The surface this minibinder covers is largely hydrophobic: a short stretch of helix and two loops with aromatic side chains, bordered by arginines. It belongs to an archaeal Roadblock/LAMTOR2 domain-containing protein. Nothing here is measured; all structures and binding outcomes are computed.

Target sequence: MGEHMGREFLAILESMRELDEIREICKRFFLSREYRIIGESSDLIVFKGGDLLWTLLGTYRWYKIMKTLAISLQRSGNIVKIKLNYDISYLALIFPLIKTIRKEIEELAKNLDAKILKLKGLGIRQ

Starting binder: MKELIEKIYNISKENRKVRAYYLENSEEYSEGLTEEEYEEIYQHNKGFIAFADELIEALEKILAAL

The two are predicted to dock like this:
Amino acid sequence: MGEHMGREFLAILESMRELDEIREICKRFFLSREYRIIGESSDLIVFKGGDLLWTLLGTYRWYKIMKTLAISLQRSGNIVKIKLNYDISYLALIFPLIKTIRKEIEELAKNLDAKILKLKGLGIRQ
Amino acid sequence: MKELIEKIYNISKENRKVRAYYLENSEEYSEGLTEEEYEEIYQHNKGFIAFADELIEALEKILAAL
Repeated sequence: MGEHMGREFLAILESMRELDEIREICKRFFLSREYRIIGESSDLIVFKGGDLLWTLLGTYRWYKIMKTLAISLQRSGNIVKIKLNYDISYLALIFPLIKTIRKEIEELAKNLDAKILKLKGLGIRQ
Repeated sequence: MKELIEKIYNISKENRKVRAYYLENSEEYSEGLTEEEYEEIYQHNKGFIAFADELIEALEKILAAL
């Protein structure tokens, strides 16, 4: 029977900063955290993070855990809605996972002067 | 060859040690988890430690032969 293949964590932020500024802050923030950009458009940035060997060996080190992060940006008036969707390797079942992701999102929100509207974690992507 | 095996060995020992710590102290880190999520993580850690013990033992034999 099929197993769950990955863990999803979703965050929704809102910021009054300009969209281009938000995009550059997001890029700088995640590039400094061992992520690399694997795709980008005007309203979407896709990052890949982590190391396959460390992940296969069961690392607890957040920056070494294989993950994909998609950030979508949508302007609505003078507010930009920022949706973060983490897809984290199923091999990264660790007790501090949710706390670690929440801390990263809180740090990003500070850099964006953003309000955190929603945090939904440890879901199974269907 | 030896350098890669040593890297895998050292990473495996670190991860085994960390997972054992969290397994022994799991209730301190259970806040915000459903009972099902907690049990899933707990069993995953147990399984990984068993896997790591077998891998570490095998790597020690390989390293001793090099």

The binder's first helix runs along target L53, W54 and L57 and the loop from G58 to R61. Its second helix meets target L91, L93 and I94, and both helices close around target F95. Mutations are always in the binder, and the residues they touch are the target's. Each variant is built on the baseline, the best design so far, and compared with it.

Q: Could Y22→E with E37→D boost affinity? Y22, in helix 1, lies against target Y60, F95 and P96; E37, in helix 2, has no steady partner.

A: No, predicted binding falls, and no reliable pose emerges. Placing a charge against three rings may be costly, though the mutations are not separated.

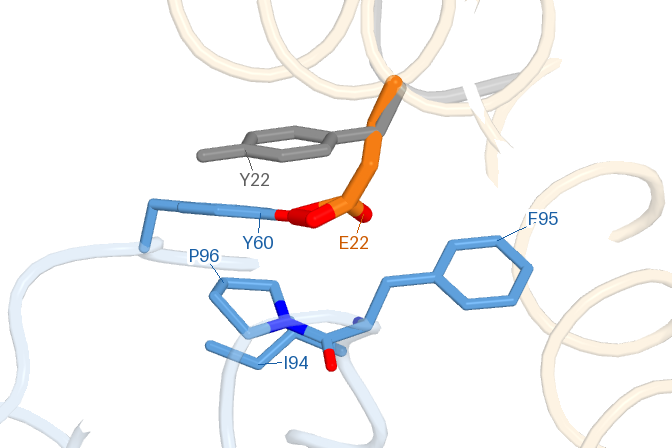
Y22→E beside target Y60, F95 and P96, with the old side chain gray, the new one orange and target residues blue. Each close-up shows one of several predicted models, with close polar atoms joined by dashes; the discussion ignores those that don't recur across predictions.

Q: Suppose we swap in S12→G, E14→W, Y38→M and E40→D. Is that an upgrade? In helix 1, S12 grazes target L57 and E14 forms a salt bridge with R61. In helix 2, Y38 touches target F95, while E40 pairs with R7 and touches L93.

A: No, a predicted downgrade, with an uncertain pose. Lost charge pairing or aromatic packing could each contribute.

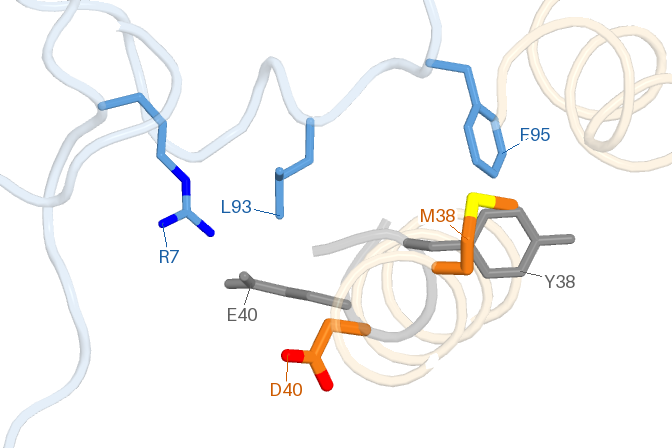
E40→D and Y38→M overlaid on the baseline pose, near target R7, L93 and F95.

Q: Does the variant with S26→A, Y29→H, E37→D and E40→Y outperform the baseline? S26 and Y29, late in helix 1, touch target F95; E40 holds target R7, and E37 is free.

A: Yes, it is predicted to, and it becomes the baseline. D37 takes over the salt bridge to target R7, while Y40 rests on Y90 and L93 and hydrogen-bonds to the Y90 backbone. A26 keeps target F95, which H29 only brushes; binder H44 loses target L93. The gain may come from adding a ring while preserving the charge pair, but no mutation is isolated.

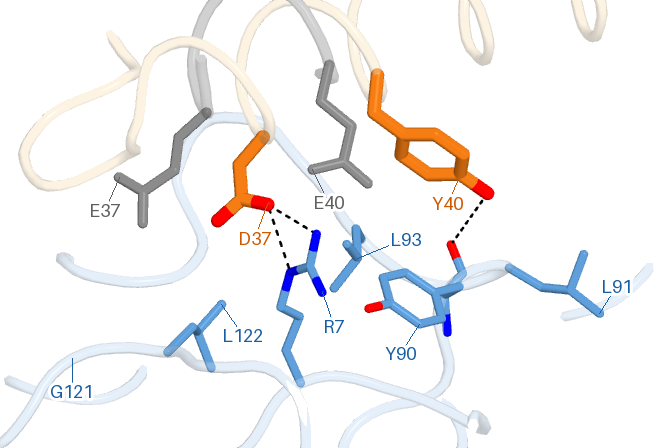
E40→Y and E37→D near target R7, Y90 and L93.

Q: Could Y22→I strengthen binding where the tyrosine meets target Y60, F95 and P96?

A: No, predicted binding drops sharply, and the binder cannot be placed with confidence. Hydrophobicity alone seems insufficient; a branched side chain may fit these rings poorly.

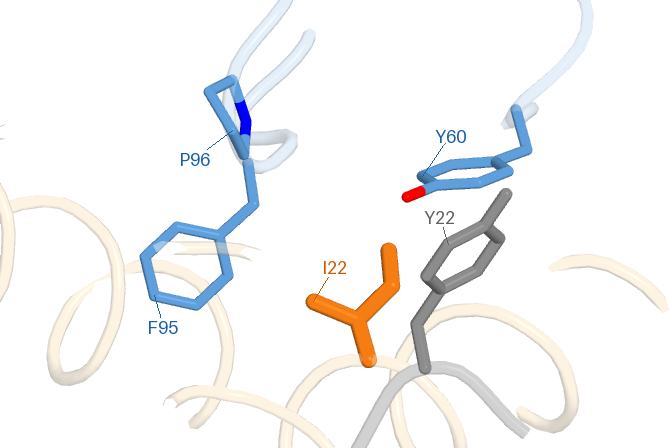
Y22→I beside target Y60, F95 and P96.

Q: Suppose we try Y22→F against those same three residues. Is that an upgrade?

A: No, the prediction is more of a wash, so Y22 stays. F22 keeps all three contacts, suggesting that the hydroxyl adds little.

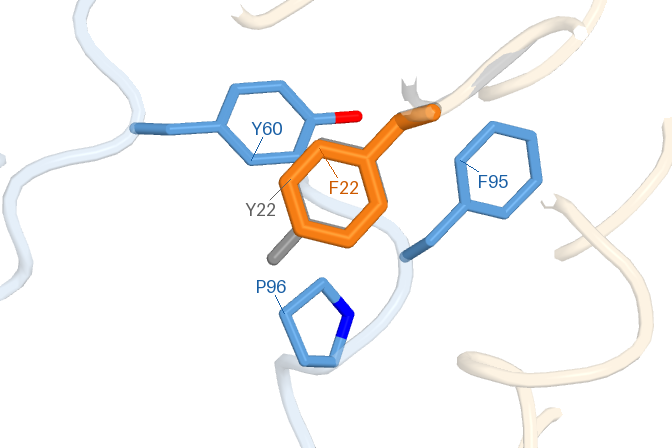
Y22→F beside target Y60, F95 and P96.

Q: Does G32→W outperform the baseline? G32, in the loop between the binder's helices, just reaches target I98.

A: No, they are predicted to perform alike, and G32 stays. W32 spreads over target I98, K99 and R102, so the added contacts do not explain the outcome.

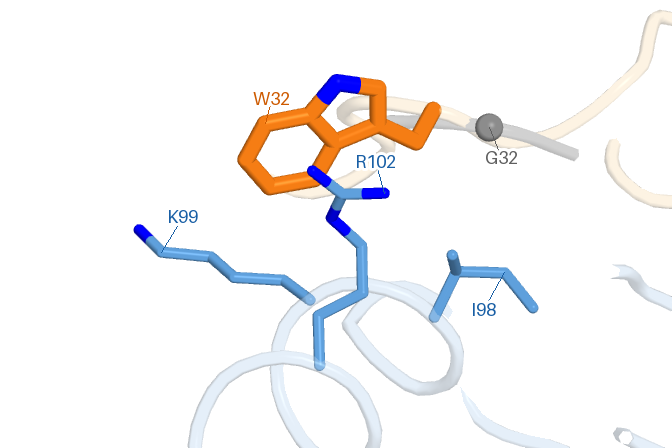
G32→W near target I98, K99 and R102.

Q: Could E14→I boost affinity? In this baseline, E14 pairs with target R61 and leans on W54.

A: No, computed binding is much weaker, with no dependable pose. Isoleucine cannot form the salt bridge, which may anchor helix 1.

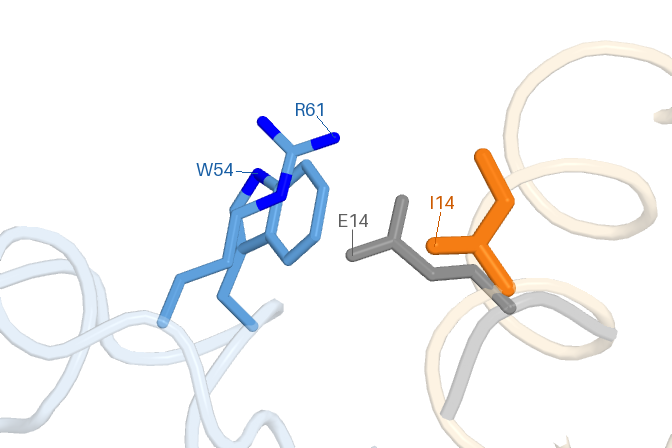
E14→I overlaid on the baseline pose, near target W54 and R61.

Q: Suppose we combine E14→D, E31→L, D37→G and I41→L. Would binding improve? E14, loop residue E31 and D37 pair with target R61, R102 and R7 respectively; I41, in helix 2, nestles against target L93, I94 and F95.

A: No, this is a large predicted downgrade, and the pose is unresolved. Removing two acids and shortening another probably hurts, as might reshaping position 41.

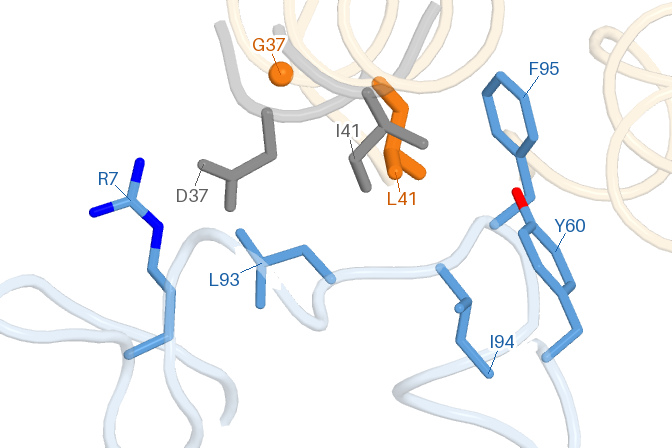
I41→L and D37→G overlaid on the baseline pose, near target R7, L93, I94 and F95.

Q: Does N15→S outperform the baseline? N15, midway along helix 1, hydrogen-bonds to the backbone of target L57 and touches G58 and T59.

A: Yes, by a wide predicted margin, and it is carried forward. S15 hydrogen-bonds to the backbone of all three residues. Its small hydroxyl side chain probably fits this turn better than the longer amide.

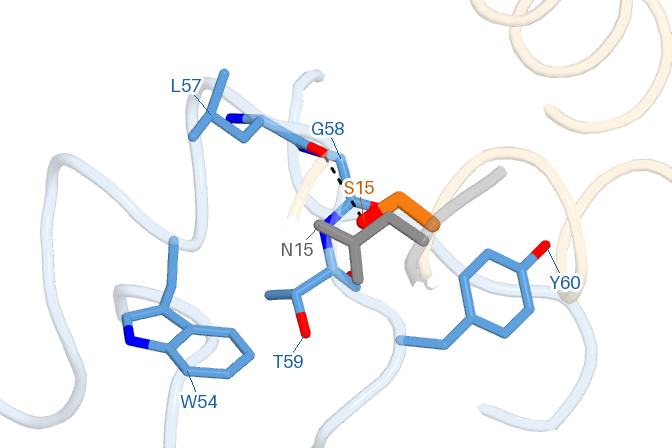
N15→S beside target L57, G58 and T59.

Q: Could E31→V with L33→I tighten binding? In the binder's loop, E31 pairs with target R102 and L33 touches F95.

A: No, predicted binding falls steeply, leaving no trustworthy pose. The salt bridge cannot survive, and two beta-branched residues may strain the loop.

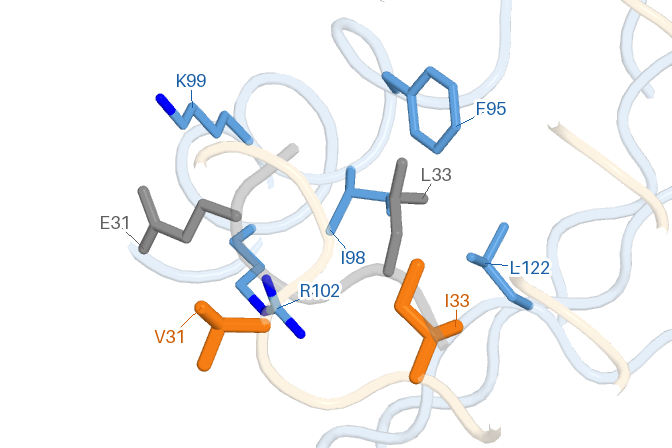
L33→I and E31→V near target F95, I98 and R102.

Q: Suppose Y22→E goes in alone, replacing the ring against target Y60, F95 and P96. Is that an upgrade?

A: No, a predicted downgrade. E22 keeps target Y60 and F95 but loses P96. Binder L23 and S30 now reach target F95, apparently without making up for the ring.

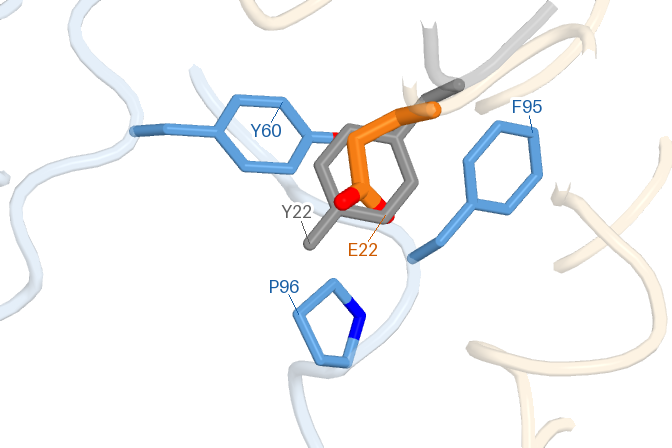
Y22→E beside target Y60, F95 and P96.

Q: Does Y22→E with N45→S outperform the baseline? Both positions meet target Y60: Y22 by packing, and N45, in helix 2, through a hydrogen bond.

A: Yes, it is predicted to, and both mutations are kept. E22 touches target Y60 and F95, while S45 has no steady contact. Binder L23 and S30 again reach target F95, and binder R19 gains a hydrogen bond to the backbone of target L93. Since E22 alone loses, N45→S makes the difference in this setting, perhaps by giving the target loops room to settle. Its effect without E22 is untested.

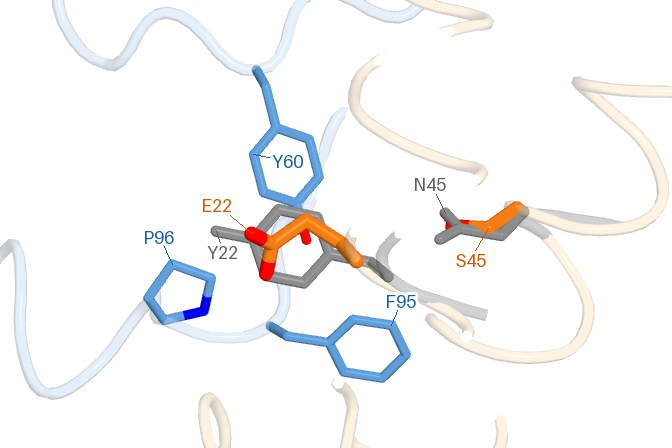
Y22→E and N45→S around target Y60, F95 and P96.

Q: Could I11→F with I41→F boost affinity? I11, in helix 1, sits on target W54 and L57; I41 sits on L93, I94 and F95.

A: No, modelled binding is far weaker, and the pose is in doubt. One or both sites may be too snug for a phenyl ring.

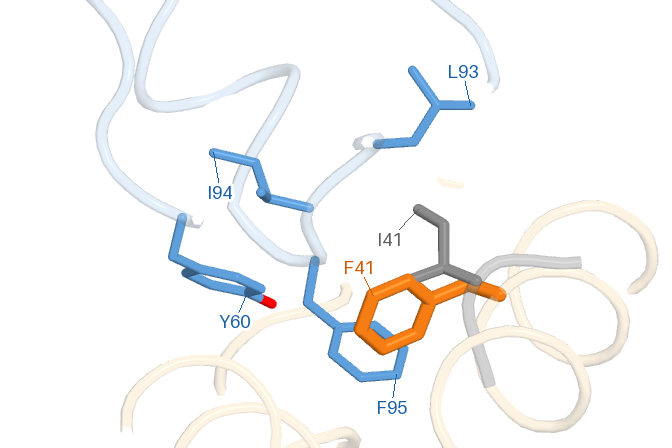
I41→F overlaid on the baseline pose, near target L93, I94 and F95.

Q: Suppose we swap in E22→H and H29→Y. Is that an upgrade? E22 contacts target Y60 and F95; H29 skims F95 and P96.

A: No, a computed downgrade. H22 keeps only target Y60, Y29 still only skims the surface, and binder S30 loses target F95. A looser grip on F95 may outweigh contacts gained elsewhere.

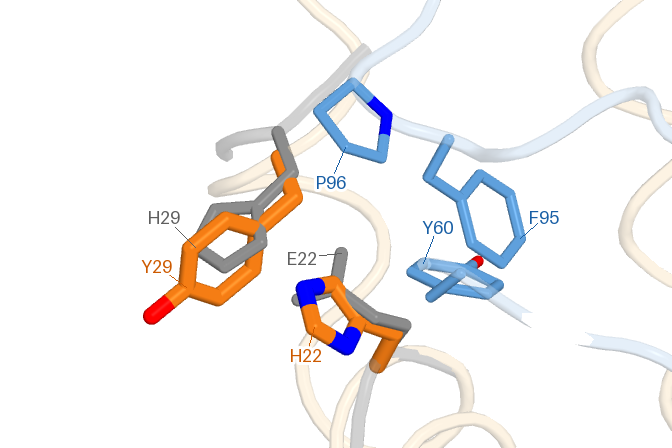
E22→H and H29→Y near target Y60, F95 and P96.

Q: Does I11→F with E14→L outperform the baseline? I11 covers target W54 and L57, and E14 pairs with R61.

A: No, it is predicted to underperform badly, without a convincing pose. Crowding and the missing salt bridge are both plausible causes.

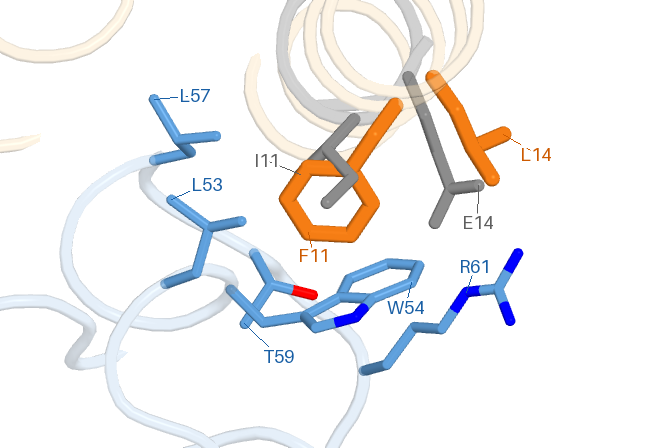
I11→F and E14→L overlaid on the baseline pose, near target W54, L57 and R61.

Q: Could S12→G alone strengthen binding? S12 makes only glancing contact with target L57.

A: No, predicted binding declines, so S12 stays. G12 has no steady contact, but so small a loss explains little; glycine may instead destabilize helix 1.

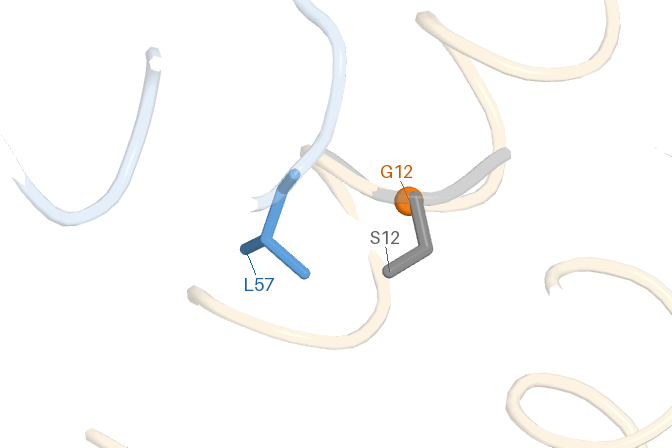
S12→G beside target L57.

The best design carries N15→S, Y22→E, S26→A, Y29→H, E37→D, E40→Y and N45→S. It is predicted to bind far better than the start, with a confidently modelled interface.

Final binder: MKELIEKIYNISKESRKVRAYELENAEEHSEGLTEEDYEYIYQHSKGFIAFADELIEALEKILAAL

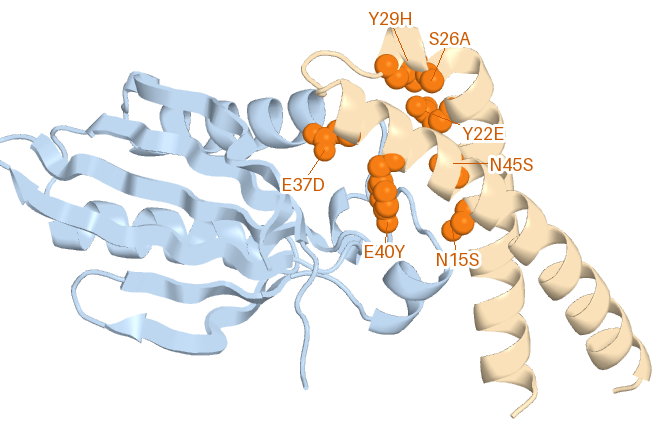
The final complex, with the target pale blue, the binder pale orange and side chains that differ from the start as orange spheres.

The predictions favor a small hydrogen-bonding serine at binder position 15, facing the target backbone from L57 to T59. They favor glutamate at 14 for target R61 and, as part of a group of mutations, aspartate at 37 for target R7 with tyrosine at 40 against Y90 and L93. Isoleucines at 11 and 41 supply hydrophobic packing, while binder L23, A26, L33, Y38 and Y42 surround target F95. Position 22 depends on its surroundings: tyrosine or phenylalanine suits binder N45, but glutamate paired with S45 is predicted to do better.

The predictions disfavor isoleucine at 14 or 22 and glycine at 12. With less certainty, since these come only in combinations, they also argue against phenylalanine at 11 or 41 and against replacing E31 and L33 in the binder's loop.